Designing a nanobody against a Butyrivibrio AP2 domain-containing protein

The binder covers a patch of strands and connecting loops on an AP2 domain-containing protein from Butyrivibrio, a surface that mixes charged side chains with aliphatic and aromatic ones. All structures and outcomes here are computed predictions, and none comes from an experiment.

The target, possibly one domain of the full protein: MNLWDVKGVPHKGWKCEGVIDVGDETSSSDEIEYEQCEMCGNERIRYVHIMKHDNYFRELRVGCVCAERMSGDYENPRKAENALKNKLLRKKNFLKKPWKYNPLKDSYSKKYKGTYITLVKGRYDSWGIYCDKYRLWQVRGQKIKDFKAAEELAFELFELSHRRQETMVA

The starting nanobody: EVQLVESGGGLVQAGGSLGLSCSASGLTLDIVTNGWYRQAPGKQREFVARIPFSGKTYYADTVKGRFTISRDNAKNTVYLQMNSLKPEDTAVYYCSSLSVNDNEYWGQGTLVTVSS

A model of the two together, with the target as the first chain:
């Protein structure tokens, strides 16, 4: 259904609440469940912009082009989508770099872009993440119980550490 | 900097038991494994036991079944319980720590003498 042609649907004044990737981190185009743009009805989309309007009863999940037209912002929807794509690529590259096991420490480490990152196995199948000065053993009071979760959190911690240092220097 | 201090060494008869302890102080946040080594006069230092943060224990074949390493995280203290001691166990015993960044720390050692 093309909502551009439906009476009562606002054409302008929409705000973008965020953008998400429905393709997950696997990122194979052959395996992605694309969504259909809810505004135009014709475009299959991977990067979904969440749009809200004060005078419309629900949010709409739309492509970048419709998000631009609906908001009148022809810059930020594309920038947000590109930023998300770039982060997912950096994460993929980070996770591809193998860990080296150290039996003396029962730990996994790697050097990534000049930083040593170590996943330390704790008691009861828990994990600690050591990156620069950060030592992370819990998230929101919950122990890290899975190696995949630990390495994904290591990526997030590396990004946090790198961005703080870059901001302070630049 | 980490400082390690061993205690509990002494003279014991063959077949006896002795408990060693190693107290850690200083900047211990990055220590992720602890161990015990020993050195007999005129010999090279040899591995005895190791306990990484996971709590898994490792032993030299010569001490398996007789020695037990353990750790009290609250006290920053590592223990070595030595049972069924033999004259061949006579050595200076050193505790060790290894950091996540591969910094090694050593105690000054404690002498264990096992008489026949």
């Amino acid at each position: 259904m093309n909502l551009w042609d439906v009476k009562g649907v606002p054409h302008k004044g929409w705000k973008c609440e965020g953008v998400i990737d429905v393709g997950d981190e696997t990122s194979s185009s052959d395996e992605i469940e694309y969504e259909q743009c809810e505004m135009c009805g014709n475009e299959r989309i991977r990067y979904v912009h969440i749009m809200k309007h004060d005078n419309y009863f629900r949010e709409l999940r739309v492509g970048c082009v419709c998000a631009e037209r609906m908001s009148g912002d022809y810059e930020n929807p594309r920038k947000a989508e590109n930023a998300l794509k770039n982060k997912l690529l950096r994460k993929k590259n980070f996770l591809k770099k193998p860990w080296k096991y150290n039996p003396l420490k029962d730990s996994y480490s790697k050097k990534y872009k000049g930083t040593y990152i170590t996943l330390v196995k704790g008691r009861y199948d828990s994990w600690g993440i050591y990156c620069d000065k950060y030592r992370l053993w819990q998230v929101r009071g919950q122990k890290i119980k899975d190696f995949k979760a630990a390495e994904e959190l290591a990526f997030e911690l590396f990004e946090l550490s790198h961005r703080r240092q870059e901001t302070m220097v630049a | 900097e980490v400082q390690l201090v061993e205690s509990g060494g002494g003279l014991v008869q063959a077949g006896g038991s002795l408990g060693l302890s190693c107290s850690a102080s200083g900047l211990t946040l990055d220590i992720v494994t602890n161990g015990w080594y020993r050195q007999a006069p005129g010999k090279q230092r040899e591995f005895v036991a190791r306990i990484p943060f996971s709590g898994k224990t490792y032993y030299a074949d010569t001490v398996k079944g007789r020695f037990t390493i353990s750790r009290d995280n609250a006290k920053n203290t590592v223990y070595l319980q030595m049972n069924s001691l033999k004259p061949e166990d006579t050595a200076v015993y050193y505790c060790s720590s290894l950091s996540v960044n591969d910094n090694e720390y050593w105690g000054q050692g404690t002498l264990v003498t096992v008489s026949s």

Residues are numbered sequentially along each chain, not by an antibody scheme. Each mutant is made from, and compared with, the reference, meaning the best design so far.

1. Q: The binder's Asp102, in CDR3, forms a salt bridge with target Lys105. What does Asp102Gln do? A: The mutant is far less likely to bind, by the model, and has no reliable pose. Glutamine is polar but uncharged, so the lost attraction to the lysine is the probable cause. The starting design remains the reference.

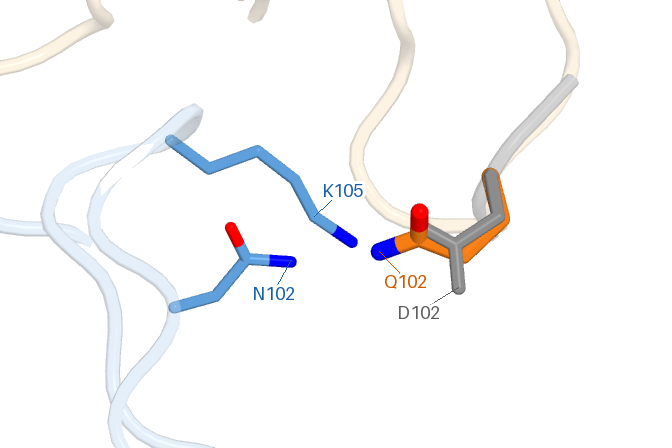
Asp102Gln laid onto the reference pose near target Asn102 and Lys105, with the old side chain gray, the new one orange and target residues blue. In every panel, a dashed line is a polar contact in that particular model; a bond that most other predictions lack is treated as absent in the text.

2. Q: In CDR2, Pro52 rests against target Lys105 and Asp106. In CDR3, Ser99 grazes Lys105 and Asn101 has no steady contact. How do Pro52Phe, Ser99Thr and Asn101Thr fare together? A: The calculation rates the mutant about level with the reference, which stays. Phe52 extends the packing to target Leu104, and binder Ser54 gains target Gly122. However, Ser54 loses its hydrogen bond to Asp106, and CDR1 loses packing on Tyr130 and Leu104. Gains and losses may cancel.

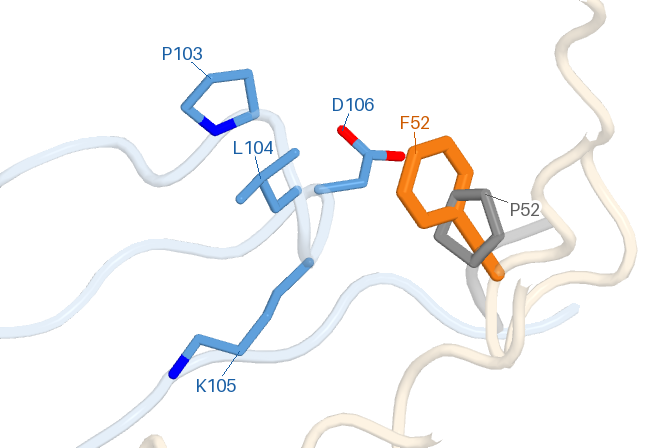
Pro52Phe beside target Pro103, Leu104, Lys105 and Asp106.

3. Q: The binder's Phe53, in CDR2, lies against target Val120 and Trp137. What if Phe53Ile accompanies Pro52Phe and Ser99Thr? A: This is a better predicted binder, and it becomes the reference with all three mutations. Phe52 again spans target Leu104 to Asp106, while Ile53 only brushes Trp137 and the strand from Val120 to Arg123. Binder Ser54 gains Gly122, but Asp30 loses its salt bridge to target Arg135, and Val32 leaves Lys105 and Val120. A smaller residue at 53 may help the loop accommodate Phe52, though no mutation is tested alone.

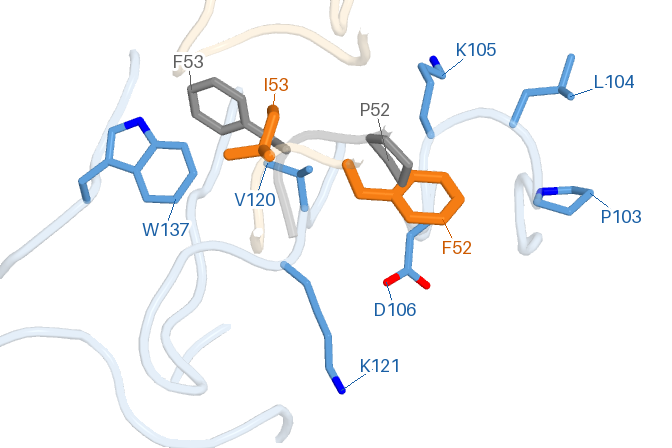
Phe53Ile and Pro52Phe with target Pro103 to Asp106, Val120, Lys121 and Trp137.

4. Q: The binder's Thr99 makes only glancing contact with target Lys105. What comes of Thr99Asp? A: The calculation strongly disfavors it, and it is dropped. Asp99 forms no salt bridge and still just grazes the lysine. Binder Val100 and Asp102 gain hydrogen bonds to target Thr118 and Tyr116, respectively, so the contacts do not explain the decline. An unpaired charge may be costly here.

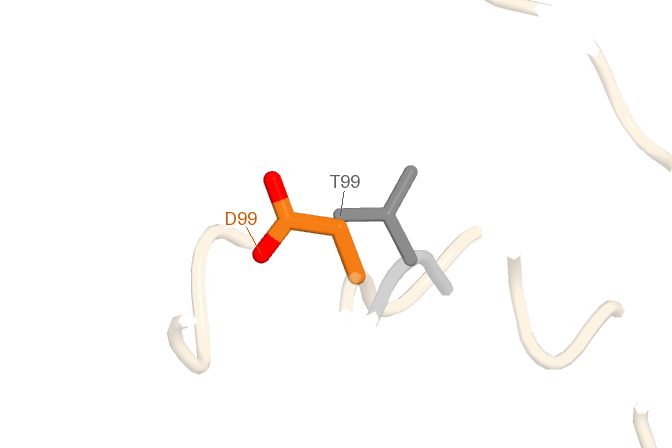
Thr99Asp, with no target residue close enough to be drawn.

5. Q: The binder's Ser54 sits against target Lys121 and Gly122, its Lys56 is near the like charge of Lys121, and its Leu98 leans on Lys105. What follows from Ser54Gly, Lys56Arg and Leu98Phe? A: The mutant is a poorer predicted binder and is set aside. Arg56 makes a salt bridge with target Asp106, and CDR1 gains contacts with Leu104 and Lys105. But Gly54 only skims the target, Phe98 has no steady contact, and binder Arg50 leaves Leu104. The lost packing seems to outweigh the new ion pair.

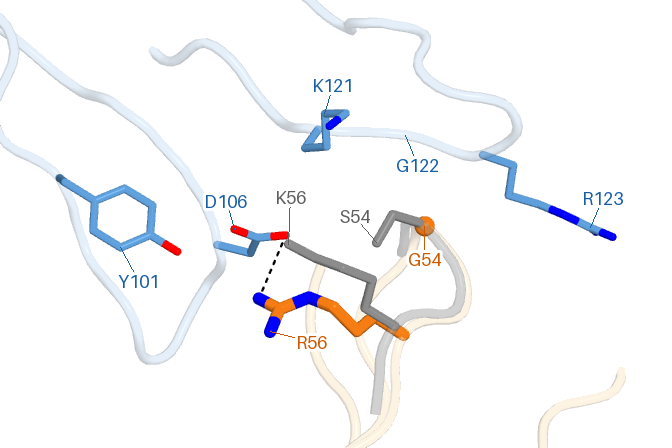
Ser54Gly and Lys56Arg near target Tyr101, Asp106 and Lys121 to Arg123.

6. Q: In CDR1, Thr33 lightly touches target Leu104 and Lys105, while binder Leu98 packs against that lysine and Asp102 pairs with it. How does the model treat Thr33Asn, Leu98Pro and Asp102Tyr? A: Binding becomes much less likely, by the model, with no dependable pose, so the reference stands. Losing the charge at 102 could suffice, as mutant 1 suggests, and proline may also distort the base of CDR3.

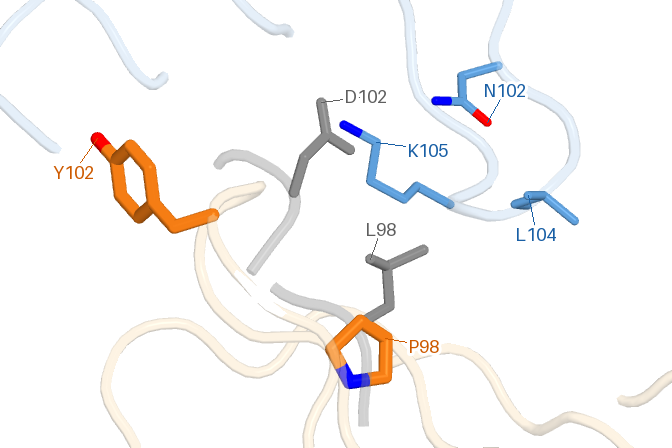
Asp102Tyr and Leu98Pro laid onto the reference pose, near target Asn102, Leu104 and Lys105.

7. Q: In CDR2, Arg50 lies against target Leu104, Phe52 covers Leu104 to Asp106, and Ser54 meets Lys121 and Gly122. What about Arg50Lys, Phe52Trp and Ser54Leu? A: The combination is heavily disfavored by the calculation and is not kept. No trustworthy pose emerges. Tryptophan and leucine may crowd the loop, and lysine lacks arginine's flat end group, but these effects cannot be separated.

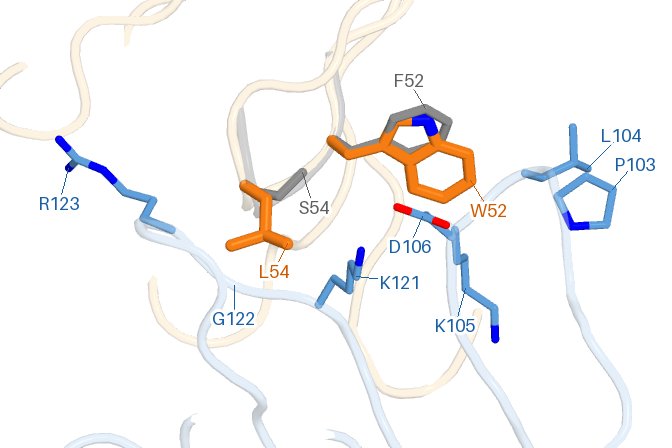
Ser54Leu and Phe52Trp laid onto the reference pose, with target Pro103 to Asp106 and Lys121 to Arg123.

8. Q: The binder's Arg50 touches target Leu104 and has no salt bridge to the target. What is the effect of Arg50Ser alone? A: Predicted binding is far poorer, the model cannot place the nanobody with confidence, and Arg50 stays. Arginine's long side chain offers packing surface as well as charge, and serine is probably too short to reach the leucine.

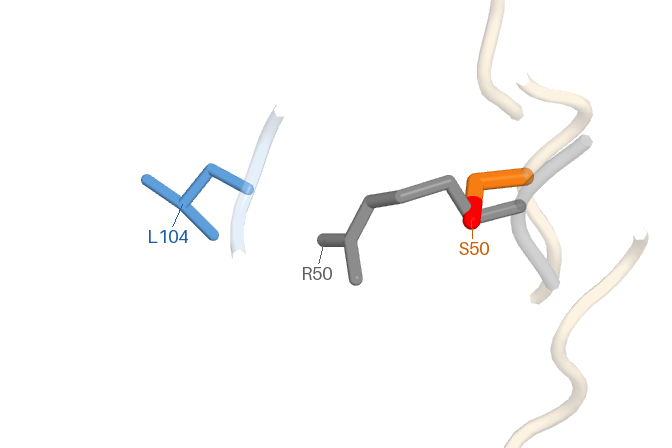
Arg50Ser next to target Leu104.

9. Q: In CDR3, Val100 hydrogen-bonds through its backbone to target Lys105 and nestles against Thr118 and Tyr130. Where does Val100Ile lead? A: It leads to a mutant that is less likely to bind, by the model, so valine is retained. Ile100 preserves these contacts and also reaches target Val120, which leaves the result unexplained. Perhaps the extra carbon strains a snug fit.

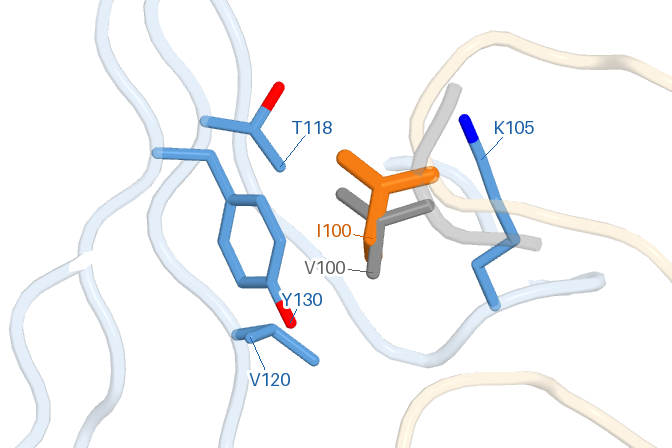
Val100Ile among target Lys105, Thr118, Val120 and Tyr130.

10. Q: The binder's Leu98 rests on target Lys105. How does Leu98Val compare? A: The calculation disfavors it, and leucine stays. Val98 hardly reaches the lysine. Lysine has a nonpolar stem beneath its charged tip, and leucine appears to have the length and shape to lie against it, unlike the shorter valine or the phenylalanine of mutant 5.

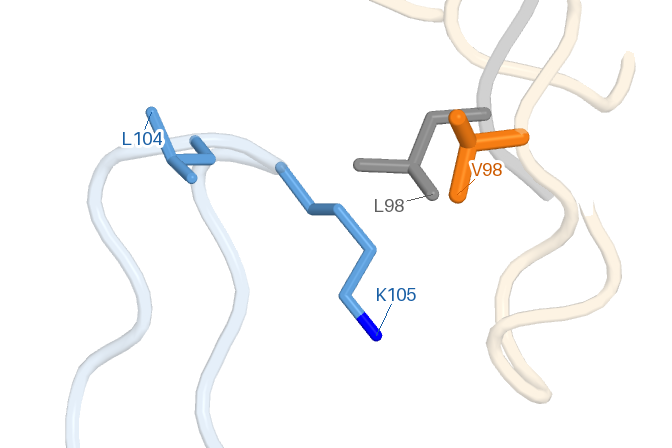
Leu98Val near target Leu104 and Lys105.

11. Q: The binder's Phe52 covers target Leu104 to Asp106, Ile53 brushes the neighboring strand and Trp137, and Ser54 meets Lys121 and Gly122. What do Phe52Leu, Ile53Val and Ser54Thr bring? A: The result is a much poorer predicted binder with no convincing pose, and it is discarded. Each swap is chemically modest, but together they remove a ring, shorten one side chain and branch another. CDR2 may depend on exact shape.

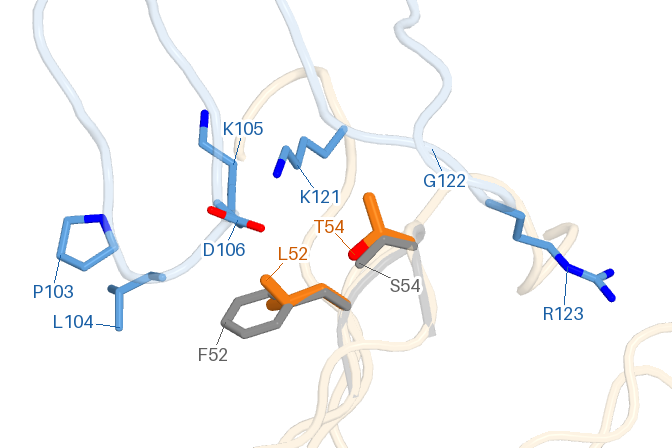
Phe52Leu and Ser54Thr laid onto the reference pose, beside target Pro103 to Asp106 and Lys121 to Arg123.

12. Q: With the binder's Ser54 against target Lys121 and Gly122, what does Ser54Asn do by itself? A: By the model, it makes binding far less likely, so serine remains. Asn54 keeps the packing and adds a hydrogen bond to target Asp106, while CDR1 regains contacts with Arg135, Lys105 and Val120. The one loss is binder Arg50's contact with Leu104. The larger side chain may shift the nanobody off that leucine, though the contacts alone hardly account for so large a drop.

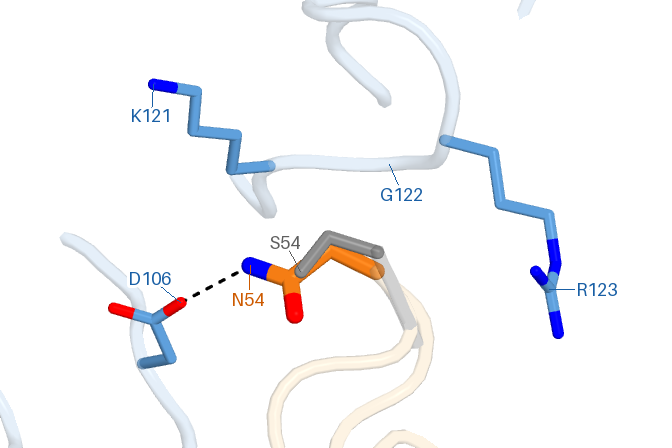
Ser54Asn with target Asp106, Lys121, Gly122 and Arg123.

13. Q: The binder's Thr33 grazes target Leu104, and both Arg50 and Phe52 press against it. How do Thr33Leu, Arg50Trp and Phe52Leu perform? A: The calculation disfavors them by a wide margin and settles on no pose, leaving the reference unchanged. Nonpolar side chains might seem natural partners for a leucine, but these may be the wrong shapes. No single mutation can be blamed.

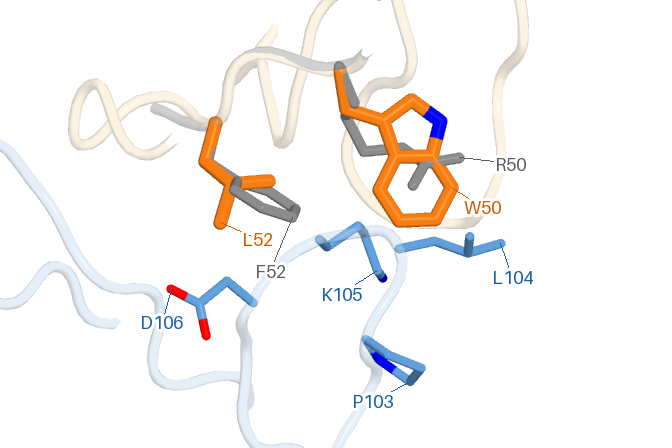
Phe52Leu and Arg50Trp laid onto the reference pose, next to target Pro103 to Asp106.

14. Q: The binder's Ile53 skims target Val120 to Arg123 and Trp137, Leu98 leans on Lys105, and Asn101 now grazes Tyr130 and Arg135. What happens with Ile53Thr, Leu98Gly and Asn101Thr? A: This mutant is a far poorer predicted binder, lacks a reliable pose and is not adopted. Glycine removes a side chain that mutant 10 suggests is useful, and threonine at 53 puts a hydroxyl near nonpolar target residues. Either could contribute.

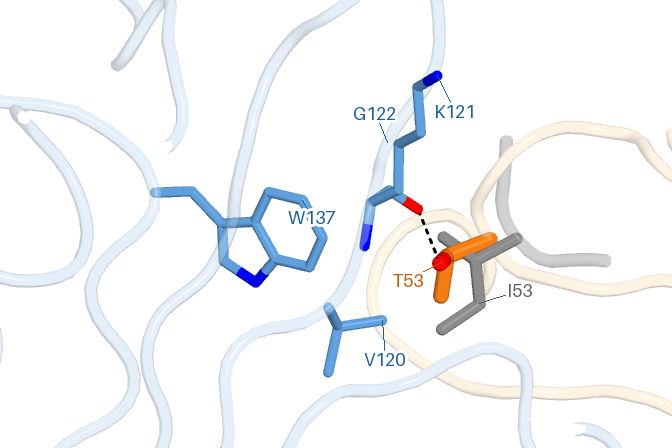
Ile53Thr near target Val120, Lys121, Gly122 and Trp137.

15. Q: The binder's Lys56 is close to target Lys121, Val100 sits against Thr118 and Tyr130, and Asp102 pairs with Lys105. What is the verdict on Lys56Arg, Val100Lys and Asp102Ser? A: They are sharply disfavored by the calculation, no firm pose is found, and the reference holds. CDR3 loses a negative charge and gains a positive one beside target Lys105, plausibly turning attraction into repulsion.

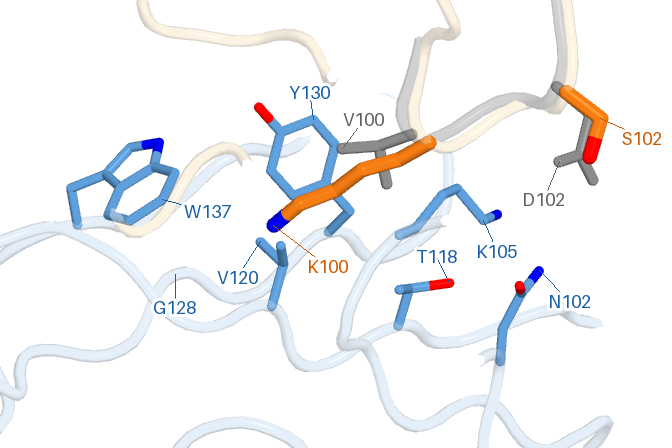
Val100Lys and Asp102Ser laid onto the reference pose, with target Asn102, Lys105, Thr118, Val120 and Tyr130.

16. Q: The binder's Ser54 and Lys56 both lie by target Lys121, and Leu98 rests on Lys105. How do Ser54Gly, Lys56Arg and Leu98Tyr turn out? A: The mutant is less likely to bind, by the model, and is passed over. As in mutant 5, Arg56 pairs with target Asp106, Gly54 makes only faint contact, and the ring at 98 finds no steady partner. Here binder Arg50 keeps Leu104 and CDR1 regains contacts, which points toward the packing lost at 54 or 98 as the cost.

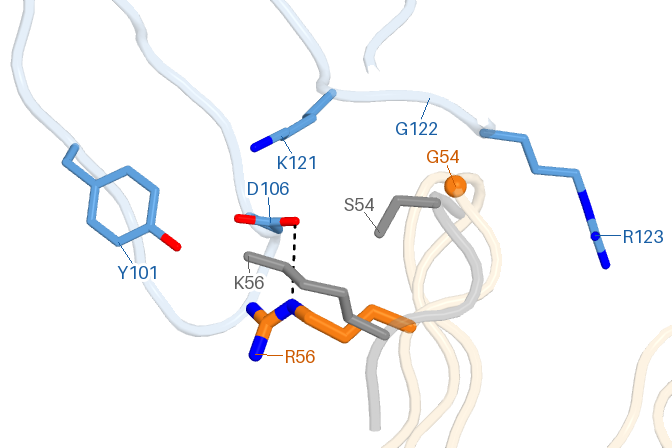
Ser54Gly and Lys56Arg beside target Tyr101, Asp106 and Lys121 to Arg123.

17. Q: In CDR1, Ile31 only grazes target Tyr130. What does Ile31Met change? A: The calculation favors this mutant, and it becomes the reference. Met31 packs against target Trp137. Methionine's longer, flexible side chain probably reaches a ring that the branched isoleucine cannot, and its sulfur sits well against aromatic surfaces.

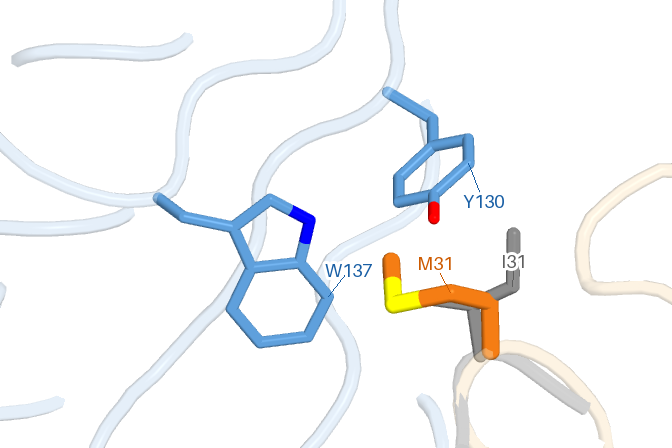
Ile31Met with target Tyr130 and Trp137.

The best design overall is mutant 17, carrying Ile31Met, Pro52Phe, Phe53Ile and Ser99Thr. It is a far better predicted binder than the start, although the model has only moderate confidence in its interface.

Its sequence: EVQLVESGGGLVQAGGSLGLSCSASGLTLDMVTNGWYRQAPGKQREFVARIFISGKTYYADTVKGRFTISRDNAKNTVYLQMNSLKPEDTAVYYCSSLTVNDNEYWGQGTLVTVSS

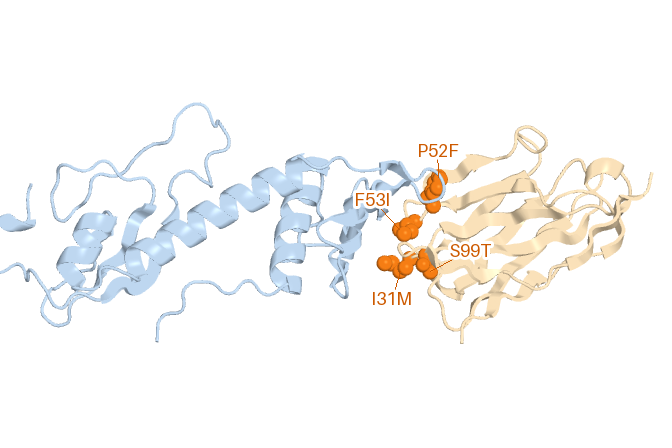
The whole final complex, with the target pale blue, the binder pale orange and side chains that differ from the start as orange spheres.

On this target, the predictions favor a binder that surrounds the loop bearing Leu104 and Lys105. The lysine is met by a negative charge at binder position 102, a leucine at 98 and a backbone hydrogen bond from 100. Target Leu104 is covered by the long Arg50 and the aromatic Phe52, which also reaches Lys105 and Asp106. Phe52 arrives together with Ile53 and Thr99, so its individual worth is uncertain.

Beyond that loop, the calculation favors a compact valine at 100 against target Thr118, Val120 and Tyr130, a small serine at 54 against Gly122, and a flexible methionine at 31 against Trp137. It disfavors removing the charge at 102, shortening 50 or 98, enlarging 54 or 100, and placing aspartate at 99. Added hydrogen bonds and salt bridges do not by themselves improve predicted binding, and they are best weighed against the packing that is lost alongside them.